The binder covers a largely helical surface of its target, a nucleotidyltransferase, where nonpolar side chains lie among charged ones beside a connecting loop. What is described here as an effect on binding is a computational prediction, as is every structure; nothing is measured.

Target sequence: MTDDRMYLQDILDRFSRIEVYTKGGKTEFLQSSLIQDGVIRCFEVIGEAVKLLSPELRQTYSDIPWRRIAGFRDVLIHNYAGINLEEVWNVVEYNLPDLKSKIVQILSK

Starting minibinder, 93 residues: SKEKEKKIKEKTREKAKEFSTILIRFLMGKDKLPEEELIKKEARKMSKLVKSMTAEEIEKLFKEAKEKGDLEEFLKLIVKKIEEDVKKEVLAQ

Here is the predicted structure of the unmutated complex.
């Protein structure tokens, strides 16, 4: 459990970094390899931290799609596939806010 | 030839990118279909990209990778199959 809070804090910190990196919006994200690389690295760290969470914590908060988040990281690290940056942006825009909020709620307990 | 090698690499990358796009949409999308139906739907899309595999074969491998919680080996296998398919297509020209 104490290790879980460390990993959850790592996840929260990286969600917050993504928000900072992407303040300029979609067009800037799609045009800047620096922003793209930073965002993708954050998602990689997030997915790695999710894999290290205890099974008990993941079951307690099963409304969070932990396995899908880890799977997203697996796709991002696969060099041969290339990455559709529009889809990465969609995750930032449509998935991140809710996921971050849920992590904050866990850590507030 | 060098031109054929370049064509193989380019086509393989394009198809692999399309495959990973399908997978990202499955993982992070907000589709309301039951997961079993969604997996079947996505496997059918994937089989159009990987001519040497049926949707049923892809579905089985995807379910196994999801159970293990690690998609990396699944992705590597699919990219290898895509490359093999593209090589056969290009070299038959």
């Amino acid at each position: 459990m104490t290790d879980d809070r460390m990993y959850l804090q790592d996840i929260l910190d990286r969600f917050s970094r993504i928000e900072v990196y992407t303040k300029g919006g979609k067009t800037e994200f799609l045009q800047s390899s620096l922003i793209q690389d930073g965002v993708i690295r954050c998602f990689e760290v997030i997915g790695e931290a999710v894999k290290l969470l205890s099974p008990e914590l993941r079951q307690t908060y099963s409304d969070i799609p932990w396995r899908r988040i880890a799977g997203f990281r697996d796709v991002l690290i696969h060099n041969y596939a290339g990455i559709n940056l529009e889809e990465v942006w969609n995750v930032v825009e449509y998935n991140l806010p809710d996921l971050k909020s849920k992590i904050v709620q866990i850590l507030s307990k | 030839s060098k031109e054929k090698e370049k064509k193989i690499k380019e086509k393989t990358r394009e198809k692999a990118k399309e495959f990973s796009t399908i997978l990202i949409r499955f993982l992070m999308g907000k589709d309301k279909l039951p997961e079993e139906e969604l997996i079947k739907k996505e496997a059918r899309k994937m089989s159009k990209l990987v001519k040497s595999m049926t949707a049923e074969e892809i579905e089985k491998l995807f379910k196994e990778a999801k159970e293990k919680g690690d998609l990396e080996e699944f992705l590597k296998l699919i990219v290898k199959k895509i490359e093999e398919d593209v090589k056969k297509e290009v070299l038959a020209q």

The binder's first helix lays L23, I24, L27 and M28 across a patch that includes target G71, F72, V75 and V91. Its fourth helix runs past target D74, H78 and Y80. Each variant is compared with its parent, the best design up to that point.

## Variant E72T

With E72T introduced in the fourth helix, predicted affinity holds steady. The glutamate only grazes target D74 and H78, whereas threonine rests against H78. That contact alone appears to add little, and the parent is kept.

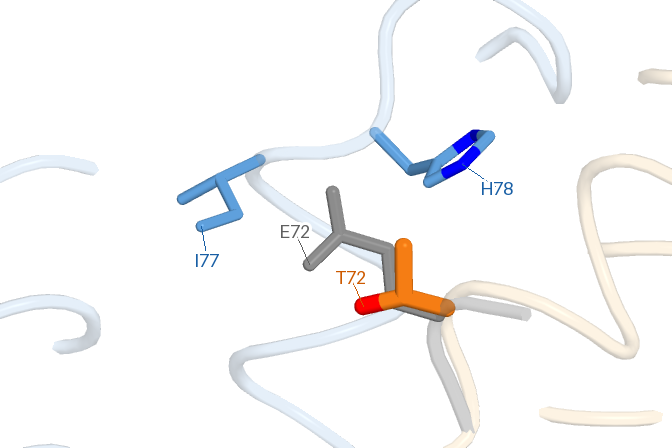
E72T beside target I77 and H78, with the old side chain gray, the new one orange and target residues blue. Here and below, any dashes link polar atoms that lie close in one sampled model; a bond that most other predictions lack is treated as absent in the text.

## Variant E72S

Relative to the parent, E72S makes the modelled interaction stronger. Serine also lies against target H78, but adds a hydrogen bond to it. The unbranched side chain may orient its hydroxyl more freely than threonine can. E72S is carried forward.

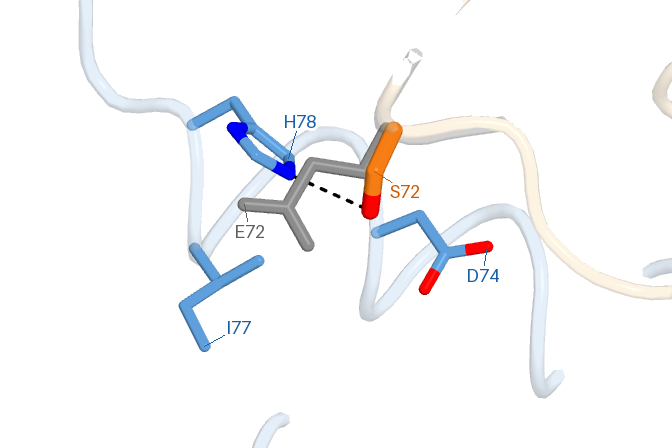
E72S with target D74, I77 and H78.

## Variant K30Y/K76H

For K30Y in a binder loop and K76H in the fourth helix, computed affinity worsens. Tyrosine keeps the lysine's hydrogen bond to the backbone of target Y94 and adds packing there, while histidine gives up a marginal contact with target H78. These contacts do not explain the decline, and neither mutation is retained.

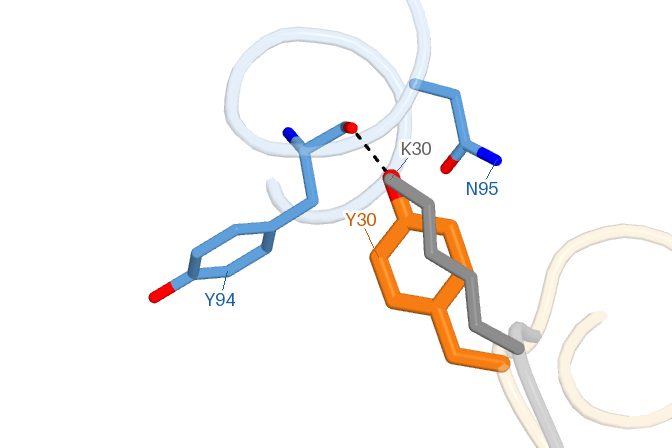
K30Y with target Y94 and N95.

## Variant L75T

The fourth-helix mutation L75T is predicted to leave binding about the same. Leucine touches target D74, V75 and H78; the smaller threonine reaches only H78. Some contacts elsewhere also lapse, but new hydrogen bonds from binder S20 to the target N84 backbone and from binder S72 to target D74 may compensate. The parent stands.

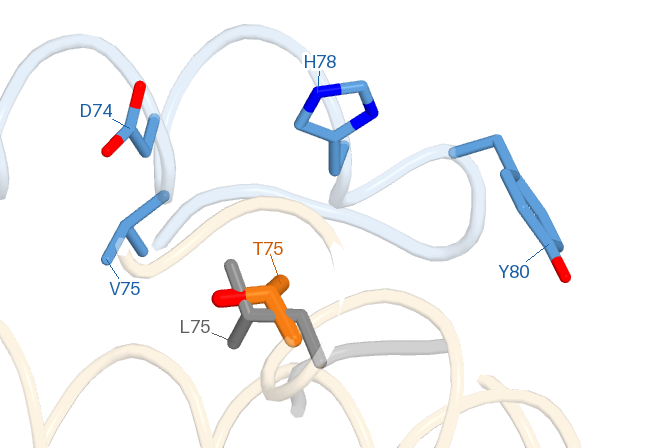
L75T among target D74, V75, H78 and Y80.

## Variant E67Y

With E67Y in the third helix, expected affinity is essentially unchanged. Both side chains only brush target R67, so the ring apparently finds little surface to cover. Glutamate stays.

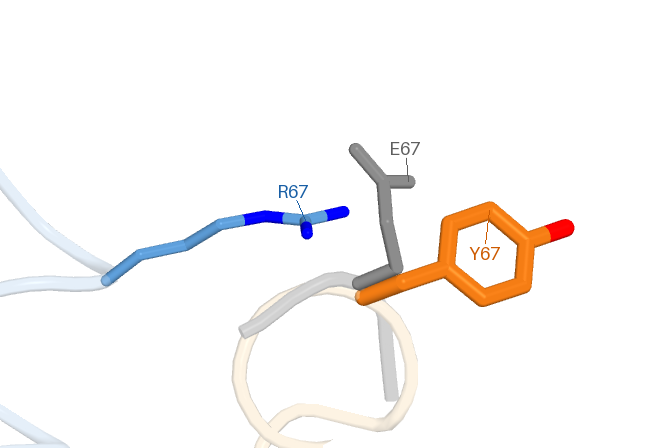
E67Y near target R67.

## Variant L27E/M28H

Compared with the parent, L27E and M28H make the predicted interaction far weaker. In the parent's first helix, L27 lies against target R68 and G71, and M28 against target F72, V91 and N95. The variant cannot be placed reliably on the target, so its contacts are unknown. Burying charged or polar groups in this patch is plausibly costly, although the two effects cannot be separated. Both mutations are dropped.

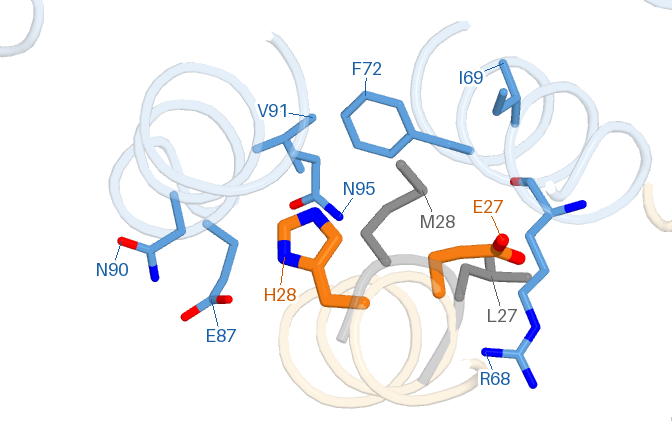
L27E and M28H, overlaid on the parent's pose, near target R68, F72, V91 and N95.

## Variant M28F/S72T

When M28F accompanies S72T, modelled affinity declines. Phenylalanine still meets target F72, V91 and N95, but the backbone hydrogen bond to N95 disappears. Threonine touches target H78 without serine's hydrogen bond, and the salt bridge between binder E35 and target R68 is also lost. Either mutation could be responsible, and neither is kept.

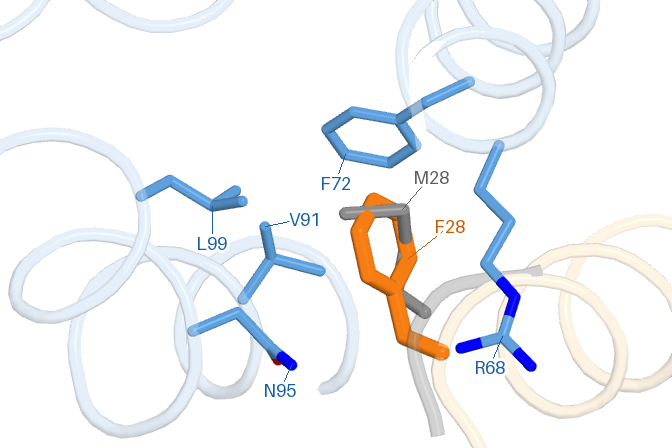
M28F among target R68, F72, V91, N95 and L99.

## Variant L23M

The first-helix mutation L23M is predicted to enhance binding. Methionine contacts target V75 as leucine does, but binder K17 gains a hydrogen bond to the backbone of target G82, and binder S20 to those of G82 and N84. A few packing contacts are lost. The flexible side chain may let the helix settle better against the target loop. L23M joins E72S in the parent.

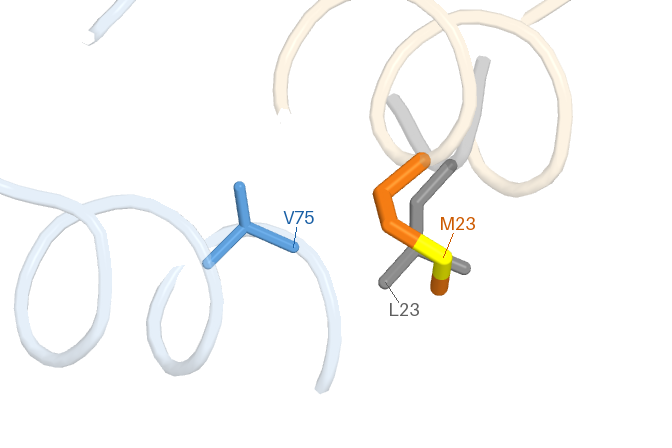
L23M beside target V75.

## Variant S20T/V79L

With S20T in the first helix and V79L in the fourth, computed affinity stays level. Threonine exchanges serine's hydrogen bonds to the target loop for packing against target V75, N79 and I83. Leucine keeps valine's contact with target N79 and adds H78. Gains and losses may cancel, and the parent is unchanged.

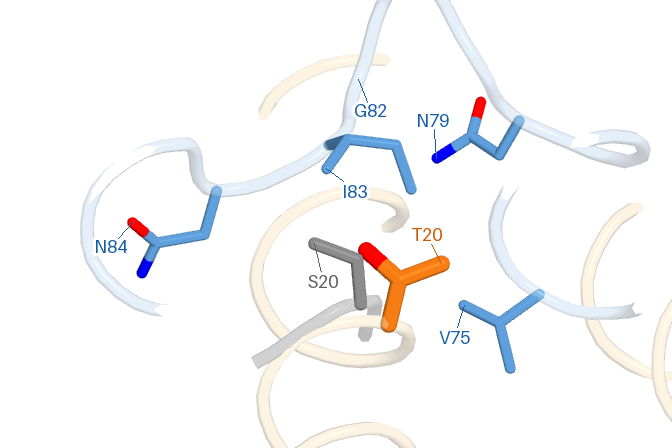
S20T with target V75, N79, G82, I83 and N84.

## Variant S72W

Relative to the parent, S72W weakens the predicted interaction. Tryptophan spreads over target D74, I77 and H78 but lacks serine's hydrogen bond to H78, and binder K17 and S20 each lose a hydrogen bond to the target loop. Its bulk may shift the binder enough to outweigh the added packing. Serine remains.

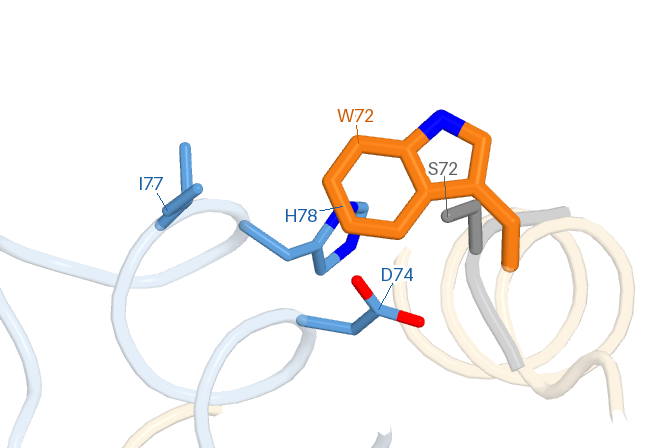
S72W against target D74, I77 and H78.

## Variant I24H

For I24H in the first helix, expected affinity worsens sharply. Isoleucine sits against target F72 and E87; histidine keeps both and adds V75, while two hydrogen bonds to the target loop give way and another forms. The size of the penalty probably reflects a polar ring placed in mostly nonpolar surroundings. Isoleucine is retained.

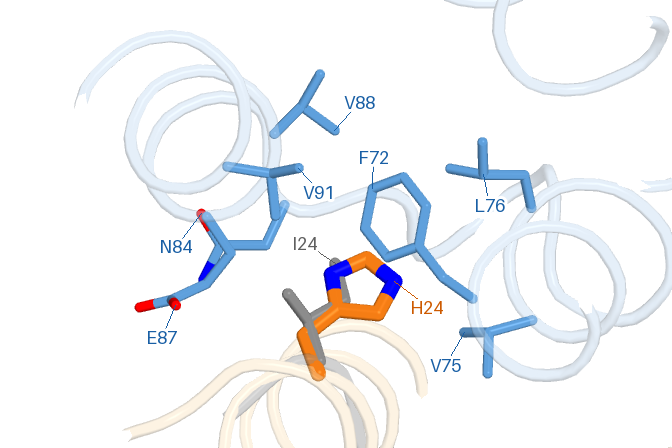
I24H among target F72, V75, E87, V88 and V91.

## Variant A16K

A16K, in the first helix, is predicted to have no appreciable effect on binding. Both residues hydrogen-bond to target N79 through the binder backbone, which may explain why the side chain matters little. The parent keeps alanine.

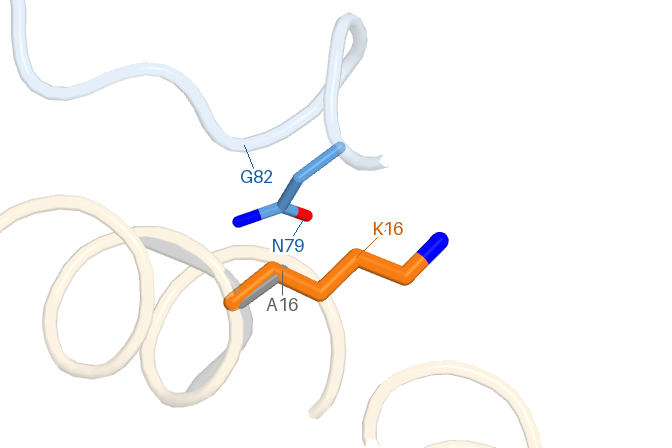
A16K near target N79 and G82.

## Variant L71Y/L75T

With L71Y and L75T introduced in the fourth helix, predicted affinity rises. The parent's L71 scarcely reaches target G71 and D74, whereas tyrosine covers both and makes a backbone hydrogen bond to D74. Threonine keeps target H78 and trades D74 and V75 for N79. Binder S72 gains a hydrogen bond to target D74, although those to target G82 are lost.

Because L75T alone is neutral in an earlier parent, tyrosine is the likelier contributor, perhaps because glycine leaves room for a flat ring. The two may also cooperate, and both are carried forward.

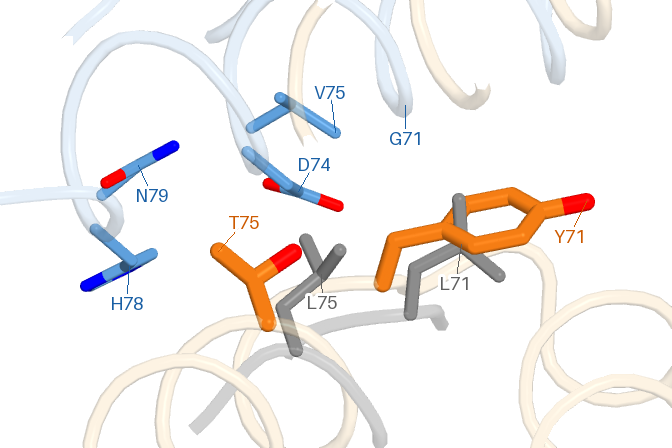
L71Y and L75T with target G71, D74, V75, H78 and N79.

## Variant E35R

Against this parent, E35R in the second helix makes the modelled interaction neither stronger nor weaker. A salt bridge with target R68 gives way to neighbouring positive charges, so the contacts do not account for the tolerance; solvent may screen the pair. Glutamate is kept.

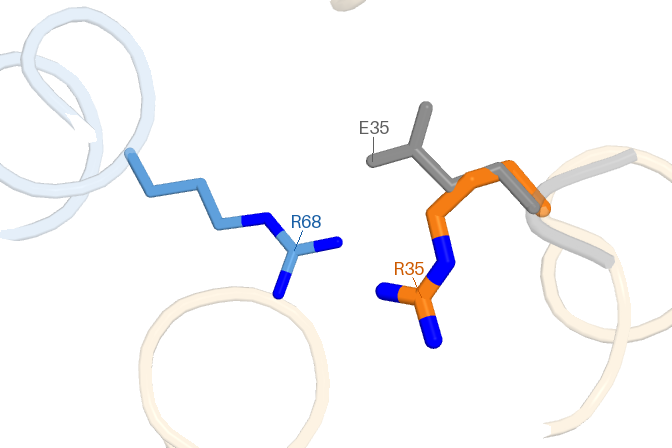
E35R beside target R68.

## Variant F26L/L27A

For F26L and L27A together in the first helix, computed affinity falls steeply. Binder position 26 only skims target R68 with either side chain. Alanine touches target F72 but loses leucine's packing against R68 and G71. That loss is a plausible cause, though F26 might also support the binder's fold. The pair is discarded.

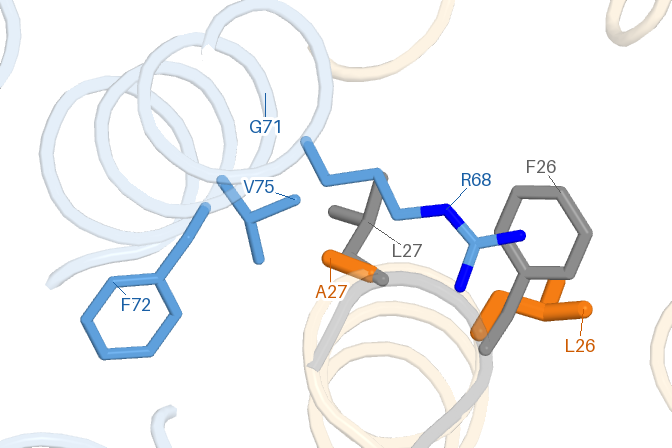
F26L and L27A with target R68, G71, F72 and V75.

## Variant A16K in the L71Y/L75T parent

In this background, A16K is again predicted to leave binding much as it is. The backbone hydrogen bond to target N79 persists, but alanine's packing against target A81 and G82 is lost, as are the contacts of binder S72 with target H78. Restored hydrogen bonds to target G82 and a salt bridge from binder D70 to target K51 may offset this. The mutation is not adopted.

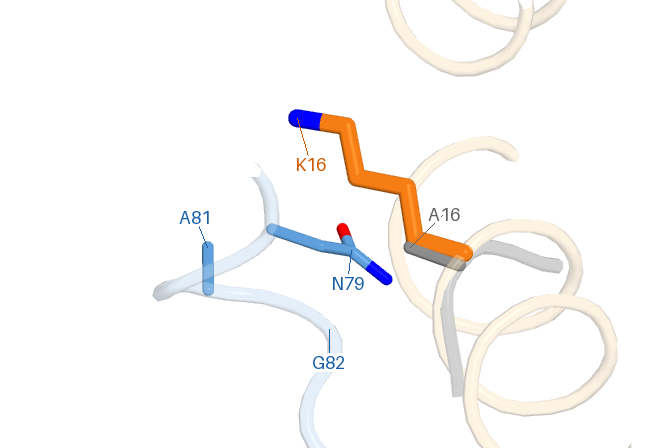
A16K with target N79, A81 and G82.

## What the predictions favor

The best design carries L23M, L71Y, E72S and L75T, and is predicted to bind far better than the start.

Final sequence: SKEKEKKIKEKTREKAKEFSTIMIRFLMGKDKLPEEELIKKEARKMSKLVKSMTAEEIEKLFKEAKEKGDYSEFTKLIVKKIEEDVKKEVLAQ

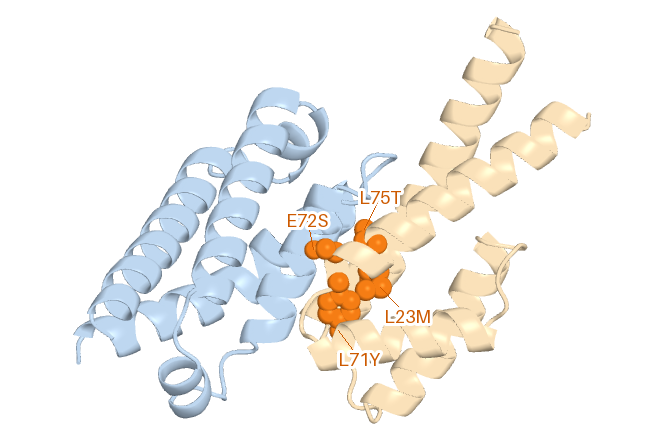
The final complex, with the target pale blue, the binder pale orange and side chains that differ from the start as orange spheres.

The predictions favor a nonpolar core on the binder's first helix: I24 against target F72, L27 against target R68 and G71, and M28 against target F72 and V91. Methionine is preferred to leucine at binder position 23, over target V75. Around this core, binder S20 and T21 hydrogen-bond to target N84, and binder R25 pairs with target E87.

On the fourth helix, they favor tyrosine at position 71 over target G71 and D74, in combination with threonine at 75. Binder position 72 does best with serine, small and able to hydrogen-bond to target D74 or H78. Binder positions 16, 35 and 67 tolerate the charge changes tried without gaining from them.

The models disfavor tryptophan at binder position 72 and, most strongly, variants that put polar side chains into the first helix's nonpolar core or shrink its residues 26 and 27 together.